Student: The target is a 6-phosphogluconate dehydrogenase NADP-binding domain-containing protein from Pseudomonadota.

Its sequence is: MPRVAFIGLGRMGHGMAGRYLDAGFTVTLWNRSKAKAEDLIARGATWATSPEDAAIDADAVVTMVADDGASRAVWLGPKGAAKTAKAGTIAIECSTVSYDHVREMGRELNARGLIYVDCP

The starting nanobody is: QVQLVESGGGSVQAGGSLRLSCAASGSISSLNTLAWFRQAPGKGREGVAVIILGIPVGDAVKGRFTISQDNAKNTLYLQMNSLKPEDTAMYYCAASPKILRAKELYDIDGYDYWGQGTQVTVSS

The two are predicted to dock like this:
């Protein structure tokens, strides 16, 4: 079963992460606040200490964060998922972000061998 | 050339469930984007659920539908729960060898291969 790193547990992100668990995926979670993850952890998800940690051995990394800045931080920041995600990993952007952000992230993450897909 | 054949459609009462299947004639793992579309009477064909490289992307019909694939069986699935009369439509399986993105995910023009469709009818 594929391994999914899920980053961002606002109301919509929490629901999406739960659906990956329901579908039987192995799910690793990161959120700025761990408290929002507690019920998902009780359902078998693993907590990660950073986006970088979450991306270790992931087949897909899914982001559901607030804006362009948050998205860039969780992907390319000092503890960003792009530091550890292996070439061939699917990077799924489900955040509400600008068109220019998607294009820029696509260039940077695809150059690192990731498969960047924005989820409208 | 890939052939796609849907099955599992039928009539069901509101609140019920159905599981649609889509059998592929070749290796489904070489089809990087797979999707379900539907077309209700008098409406355009609309995207329902998308799976890319085996990973479901986004939510399908407010979380009521779940897309999945089984590479060993060369089959794509749509699990449809909490069905409503508004879900009545012809359901189509679609595939592209490309990794589709953004608006292409739900654009019929992004997909190279199509099944003939299976009818789902949900009564009140």
């Amino acid at each position: 079963m594929p391994r999914v790193a899920f980053i961002g547990l606002g109301r919509m992100g929490h629901g999406m992460a739960g659906r990956y668990l329901d579908a039987g995926f192995t799910v690793t979670l990161w959120n700025r606040s761990k408290a929002k993850a507690e019920d998902l952890i009780a359902r078998g998800a693993t907590w990660a200490t950073s986006p970088e940690d979450a991306a270790i051995d992931a087949d897909a990394v899914v982001t559901m964060v607030a804006d362009d800045g948050a998205s860039r931080a969780v992907w390319l920041g000092p503890k960003g998922a792009a530091k550890t995600a292996k070439a061939g990993t699917i990077a799924i952007e489900c955040s509400t972000v600008s068109y220019d952000h998607v294009r820029e992230m696509g260039r940077e993450l695809n150059a690192r061998g990731l498969i960047y897909v924005d989820c409208p | 050339q890939v052939q796609l054949v849907e099955s599992g459609g039928g009539s069901v009462q509101a609140g019920g469930s159905l599981r649609l299947s889509c059998a592929a004639s070749g290796s489904i793992s070489s089809l990087n984007t797979l999707a379900w579309f539907r077309q209700a009477p008098g409406k355009g064909r609309e995207g329902v659920a998308v799976i890319i490289l085996g990973i479901p992307v986004g939510d399908a019909v407010k979380g009521r539908f779940t897309i999945s694939q089984d590479n060993a069986k060369n089959t794509l699935y749509l699990q449809m729960n909490s069905l409503k009369p508004e879900d009545t439509a012809m359901y189509y399986c679609a595939a592209s060898p490309k990794i589709l993105r953004a608006k292409e995910l739900y654009d019929i023009d992004g997909y190279d291969y199509w099944g003939q469709g299976t009818q789902v009818t949900v009564s009140s």

Tutor: Every structure and change in binding here is a computational prediction, with nothing measured at the bench.

Student: Numbering sequentially along each chain, the first step is A102G, in the binder's CDR3. What happens?

Tutor: It is predicted to bind better and becomes the incumbent. The binder's Ala102 makes a backbone-to-backbone hydrogen bond with the target's Asp118. Gly102 keeps it and adds further hydrogen bonding from its backbone to that residue. Elsewhere, binder Arg101 gains contact with target Val117, while binder Ile55 leaves target Ile90. Removing the methyl group may let the main chain settle more closely against the target.

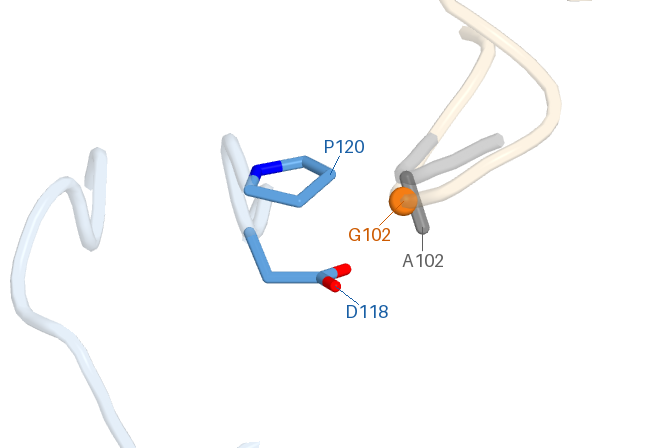
A102G is shown with the old side chain in gray, the new residue in orange, and target residues Asp118 and Pro120 in blue. In every panel, a dashed line is a polar contact in that particular model; only those that persist from model to model count as bonds in the text.

Student: With Gly102 carried forward, what about I52F in CDR2?

Tutor: It underperforms badly in silico and is dropped. The binder's Ile52 rests against Val117 on a target strand, whereas Phe52 meets target Ile90 and the nanobody adopts a different pose. Both side chains are hydrophobic, but the broad, rigid ring probably cannot fit where isoleucine does.

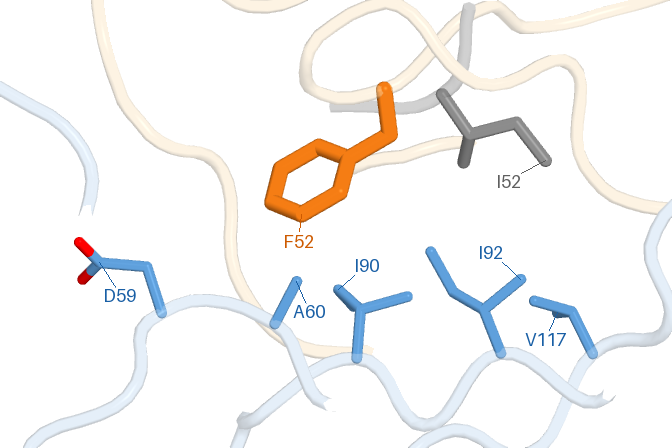
I52F is shown with target residues Asp59, Ala60, Ile90, Ile92 and Val117.

Student: How does L105F, in CDR3, fare?

Tutor: Predicted binding is far worse, so the leucine stays. The binder's Leu105 lies against Cys119, in a loop at the end of the target chain. With phenylalanine there is no reliable model of the complex, so its contacts are unknown. Crowding by the larger ring is one possibility.

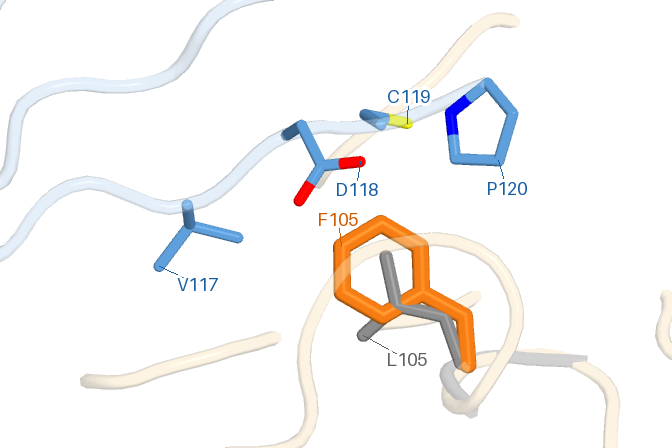
L105F is overlaid on the earlier design's pose, beside target Val117, Asp118, Cys119 and Pro120.

Student: And the neighboring replacement, Y106E?

Tutor: That falls far below the incumbent in silico. The binder's Tyr106 only grazes target Cys119 and Pro120, yet the glutamate variant cannot be placed with confidence. An aromatic ring may cover this nonpolar spot better than a carboxylate, which prefers water, although such light contact hardly explains so large a loss.

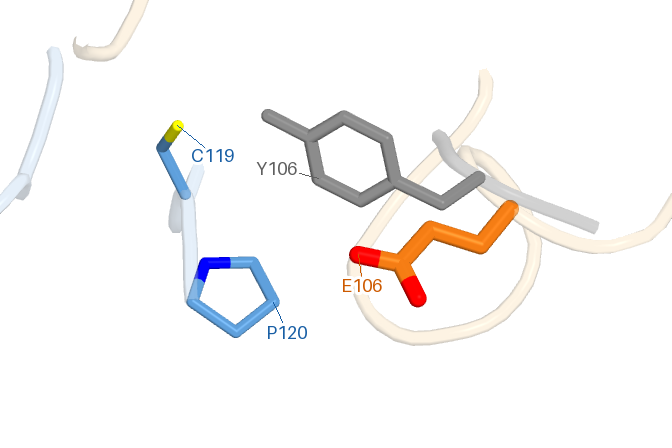
Y106E is overlaid on the earlier design's pose, near target Cys119 and Pro120.

Student: The next step pairs G54S in CDR2 with L105V in CDR3. What is the result?

Tutor: The pair is predicted to bind much worse, and neither is kept. In the incumbent, binder Gly54 brushes target Phe25 and binder Leu105 contacts target Cys119; the variant has no dependable pose. Serine restricts the backbone more than glycine, and valine has less reach than leucine. Either could be responsible.

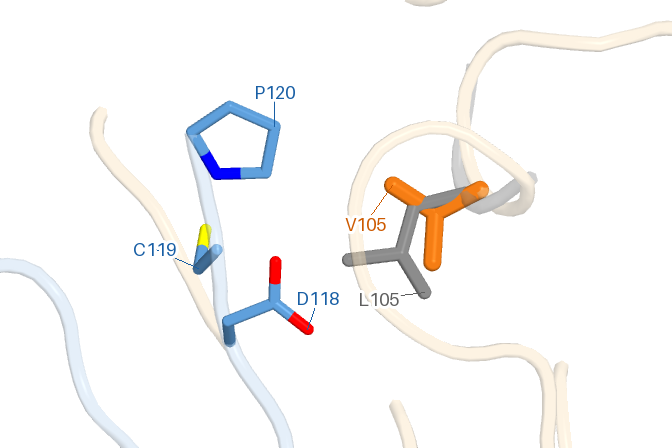
L105V is overlaid on the earlier design's pose, with target Asp118, Cys119 and Pro120.

Student: What does I52L do?

Tutor: It underperforms by a wide margin in silico. Binder Ile52 sits against target Val117, but with leucine the nanobody's placement becomes uncertain. These side chains have the same size and branch at different carbons. Together with the phenylalanine result, that suggests shape matters here as well as hydrophobicity.

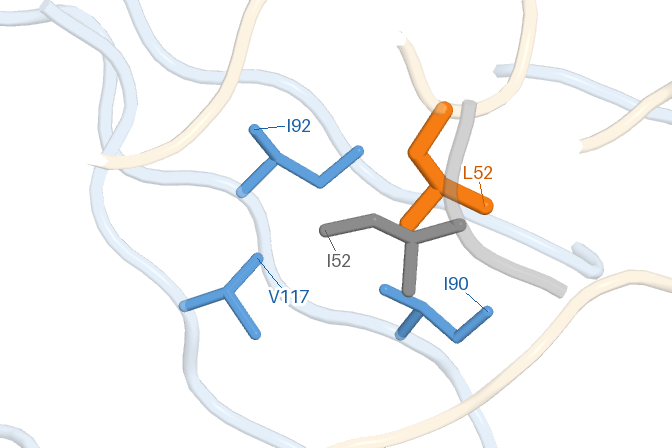
I52L is shown with target Ile90, Ile92 and Val117.

Student: What about P56W in CDR2 together with I99G in CDR3?

Tutor: This variant is predicted to bind far worse, and the incumbent stands. Binder Pro56 lies against target Phe25 and hydrogen-bonds through its backbone to target Tyr20, while binder Ile99 contacts target Ile115. No trustworthy complex emerges after the replacements. Tryptophan trades a compact backbone constraint for bulk, and glycine removes a hydrophobic side chain, but their effects cannot be separated.

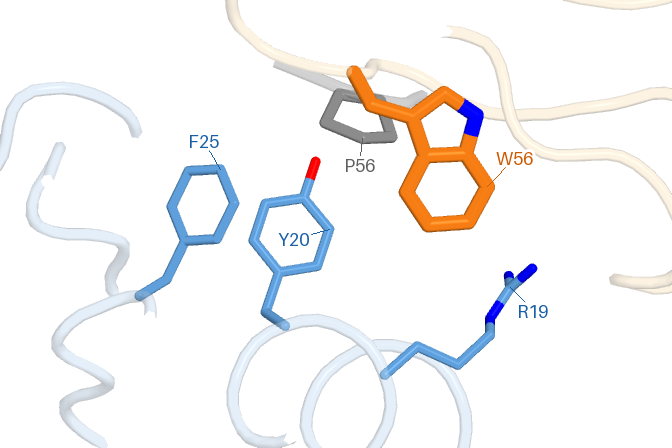
P56W is shown with target Arg19, Tyr20 and Phe25.

Student: How does R101K, in CDR3, compare?

Tutor: It outperforms the incumbent in silico and takes its place. Binder Arg101 hydrogen-bonds to the backbone of target Tyr116 and leans on target Val117. Lys101 retains the Val117 contact without that bond, and binder Ile55 regains contact with target Ile90. Lysine preserves the positive charge with a smaller tip, which may let the surrounding interface fit better.

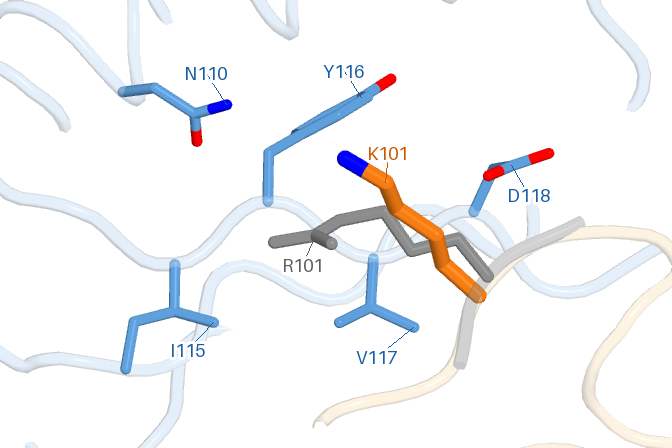
R101K is shown with target Asn110, Ile115, Tyr116, Val117 and Asp118.

Student: The incumbent now has Lys101 and Gly102. What happens with G102L?

Tutor: Predicted binding worsens sharply, so glycine remains. The binder's Gly102 uses its backbone to hydrogen-bond with target Asp118, and the leucine variant yields no convincing arrangement. Since glycine also beats alanine, the likely lesson is that this close backbone approach leaves little room for a side chain.

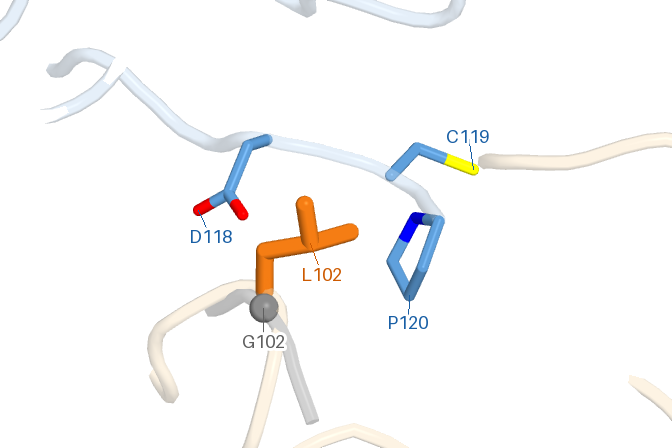
G102L is overlaid on the earlier design's pose, by target Asp118, Cys119 and Pro120.

Student: And G54W, in CDR2?

Tutor: It strongly underperforms in silico. Where binder Gly54 just skims target Phe25, Trp54 contacts target Arg19, Tyr20, Ala23 and Phe25, but in a changed pose. The large ring may gain those contacts by displacing the binder from a better overall fit.

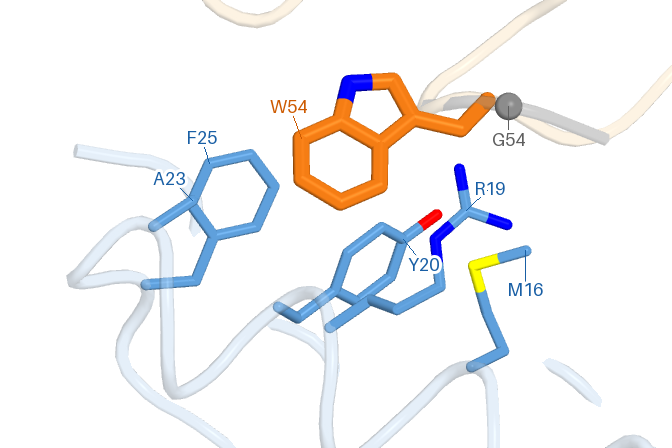
G54W is shown with the old binder laid onto the new pose, near target Met16, Arg19, Tyr20, Ala23 and Phe25.

Student: What comes of G58I, in the same loop?

Tutor: It is predicted to bind much worse and is discarded. Binder Gly58 lies just within reach of target Met16, Cys94 and Cys119. The isoleucine variant cannot be positioned reliably. A branched side chain might crowd this spot or disturb a backbone shape that glycine permits.

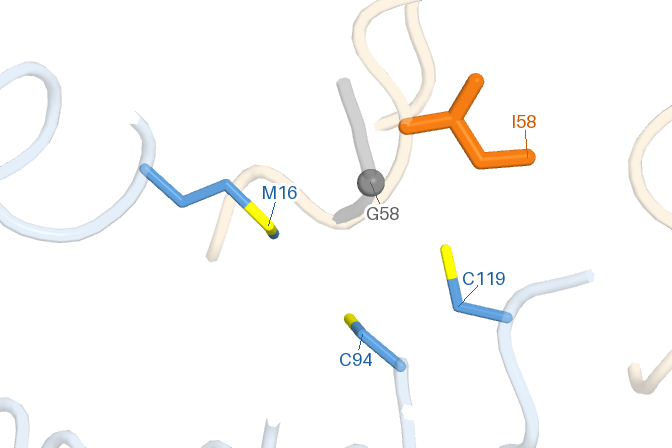
G58I is overlaid on the earlier design's pose, with target Met16, Cys94 and Cys119.

Student: Next along the binder's CDR2 is D59A. How does it do?

Tutor: In silico, it underperforms heavily. The binder's Asp59 forms a salt bridge with Arg19 on a target helix. Ala59 has no charge to offer and only brushes target Met16, so losing the charge pair is the likely cost.

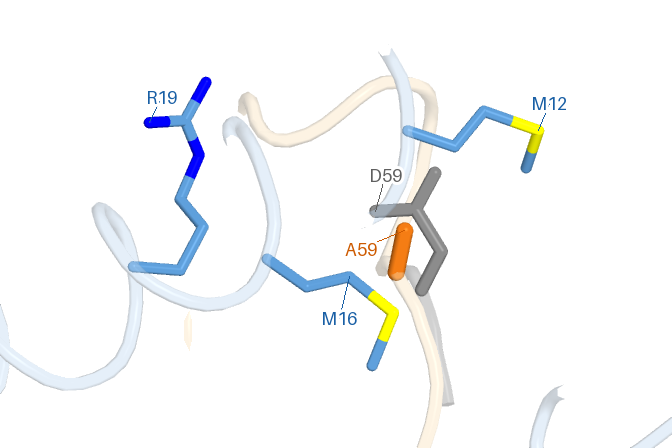
D59A is shown with target Met12, Met16 and Arg19.

Student: What about L105I?

Tutor: It is predicted to bind worse, though the drop is less severe. In this incumbent, binder Leu105 makes only light contact with the target from Val117 through Pro120, and Ile105 grazes just Val117 and Asp118. Binder Ile52 also loses its packing against target Val117, as does binder Tyr106 against target Pro120. Branching nearer the backbone may shift the loop enough to loosen other contacts.

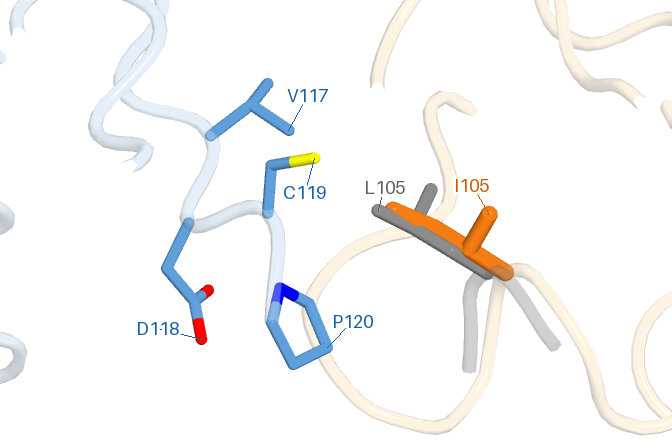
L105I is shown with target Val117, Asp118, Cys119 and Pro120.

Student: And the same replacement in CDR2, L53I?

Tutor: That is predicted to bind far worse, so Leu53 stays. Either residue rests on target Ile90, and the differences lie elsewhere. Binder Ile55 moves from target Ile90 to Tyr20 and Phe25, while binder Ile52 and Tyr106 lose their respective contacts with target Val117 and Pro120. A replacement can apparently keep its own partner while unsettling its neighbors.

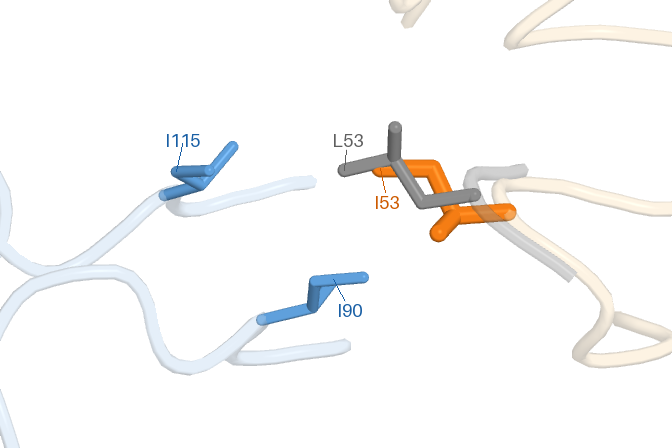
L53I is shown with target Ile90 and Ile115.

Student: What happens when L100Y and L105N are combined in CDR3?

Tutor: Together they outperform the incumbent in silico, and both are carried forward. Binder Leu100 grazes target Val117, and Tyr100 also brushes target Ile115. Of binder Leu105's light contacts, Asn105 keeps only target Val117. Meanwhile CDR2 repacks: binder Ile52 switches from target Val117 to Ile90, binder Val57 moves from target Ile92 and Cys119 to Val117, and binder Ile55 gains the target's Asp59. The benefit may therefore be indirect, and neither replacement can be credited alone.

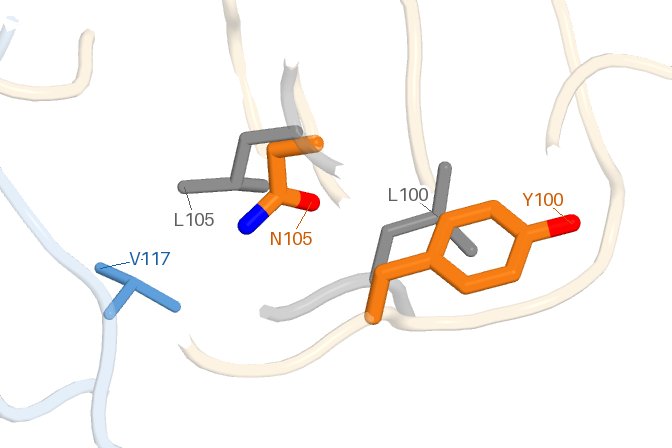
L105N and L100Y are shown near target Val117, with the old binder laid onto the new pose.

Student: From that incumbent, how does G54H fare?

Tutor: Much worse binding is predicted. Binder Gly54 has only glancing contact with target Phe25; His54 presses against it, but the pose changes. This echoes tryptophan and suggests that the favored arrangement depends on glycine's small size or backbone freedom.

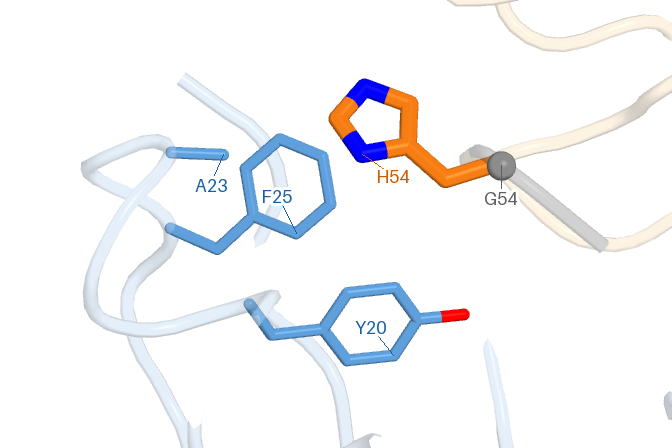
G54H is shown with the old binder laid onto the new pose, beside target Tyr20, Ala23 and Phe25.

Student: What does D59S do to the binder?

Tutor: It underperforms greatly in silico. Binder Asp59 now lies against target Met16 and Arg19, salt-bridging to the latter, whereas Ser59 merely skims target Pro120. Binder Ile55 loses the target's Asp59, and the backbone hydrogen bonds from binder Gly58 to target Tyr20 and from binder Gly102 to target Asp118 disappear. With alanine also faring poorly, the negative charge seems important, and polarity alone appears insufficient.

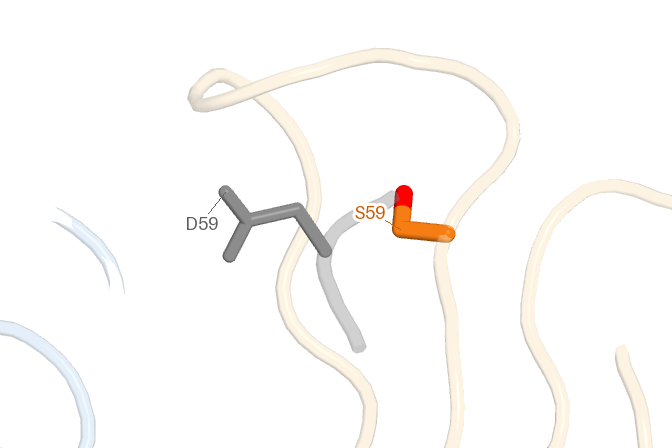
D59S is shown with the old binder laid onto the new pose and no target residue near enough to draw.

Student: What about I52V with V57I, both in CDR2?

Tutor: The combination is predicted to bind far worse and is not kept. Binder Ile52 sits firmly against target Ile90, which the shorter Val52 scarcely reaches. Binder Ile57 keeps valine's contact with target Val117 and adds target Ile92 and Cys119. However, binder Ile55 loses target Asp59, binder Lys101 loses target Asn110, and binder Gly58 loses its backbone hydrogen bond to target Tyr20. Redistributing the bulk may distort the fit, though either replacement could be the cause.

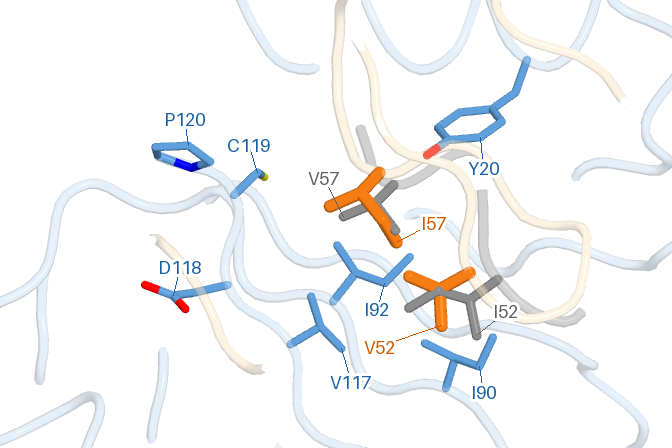
V57I and I52V are shown with target residues including Tyr20, Ile90, Ile92, Val117 and Cys119.

Student: Which design is best overall?

Tutor: The one carrying L100Y, R101K, A102G and L105N, all in CDR3. It is predicted to bind far better than the starting nanobody, with a confidently modelled interface.

Its sequence is: QVQLVESGGGSVQAGGSLRLSCAASGSISSLNTLAWFRQAPGKGREGVAVIILGIPVGDAVKGRFTISQDNAKNTLYLQMNSLKPEDTAMYYCAASPKIYKGKENYDIDGYDYWGQGTQVTVSS

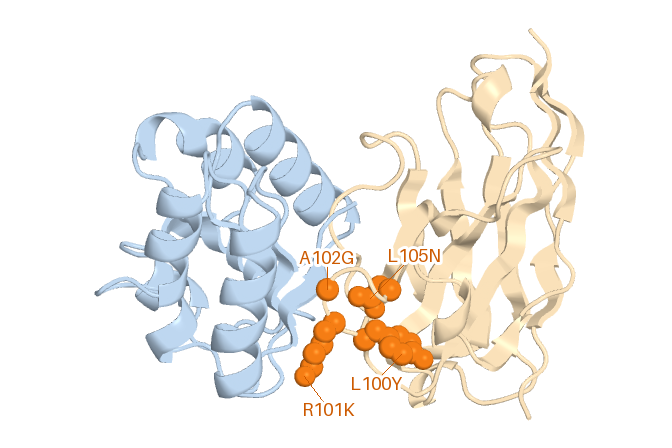
The final complex is shown with the target in pale blue, the binder in pale orange, and side chains that differ from the start as orange spheres.

Student: So what does this target want from a binder?

Tutor: The predictions favor precisely shaped aliphatic side chains against its hydrophobic strands: binder Ile52, Leu53 and Ile55 on target Ile90, binder Val57 on target Val117, and binder Ile99 on target Ile115. At the helix, they favor a negative charge at binder position 59 for target Arg19, with the backbones of binder Pro56 and Gly58 hydrogen-bonding to target Tyr20.

In CDR3, they favor glycine at 102, whose backbone pairs with target Tyr116 and Asp118, and lysine at 101, beside target Asn110. Binder Lys103 forms a salt bridge with target Asp118, and the aromatic binder Tyr106 covers target Pro120. The binder's Tyr100 and Asn105 are supported only as a pair.

The predictions argue against adding bulk at the binder's Gly54, Gly58 or Gly102, neutralizing its Asp59, or putting glutamate at 106. Even exchanging leucine and isoleucine at 52 or 53 is strongly disfavored, and extra contacts at one residue seem worth little when the rest of the interface shifts to make room.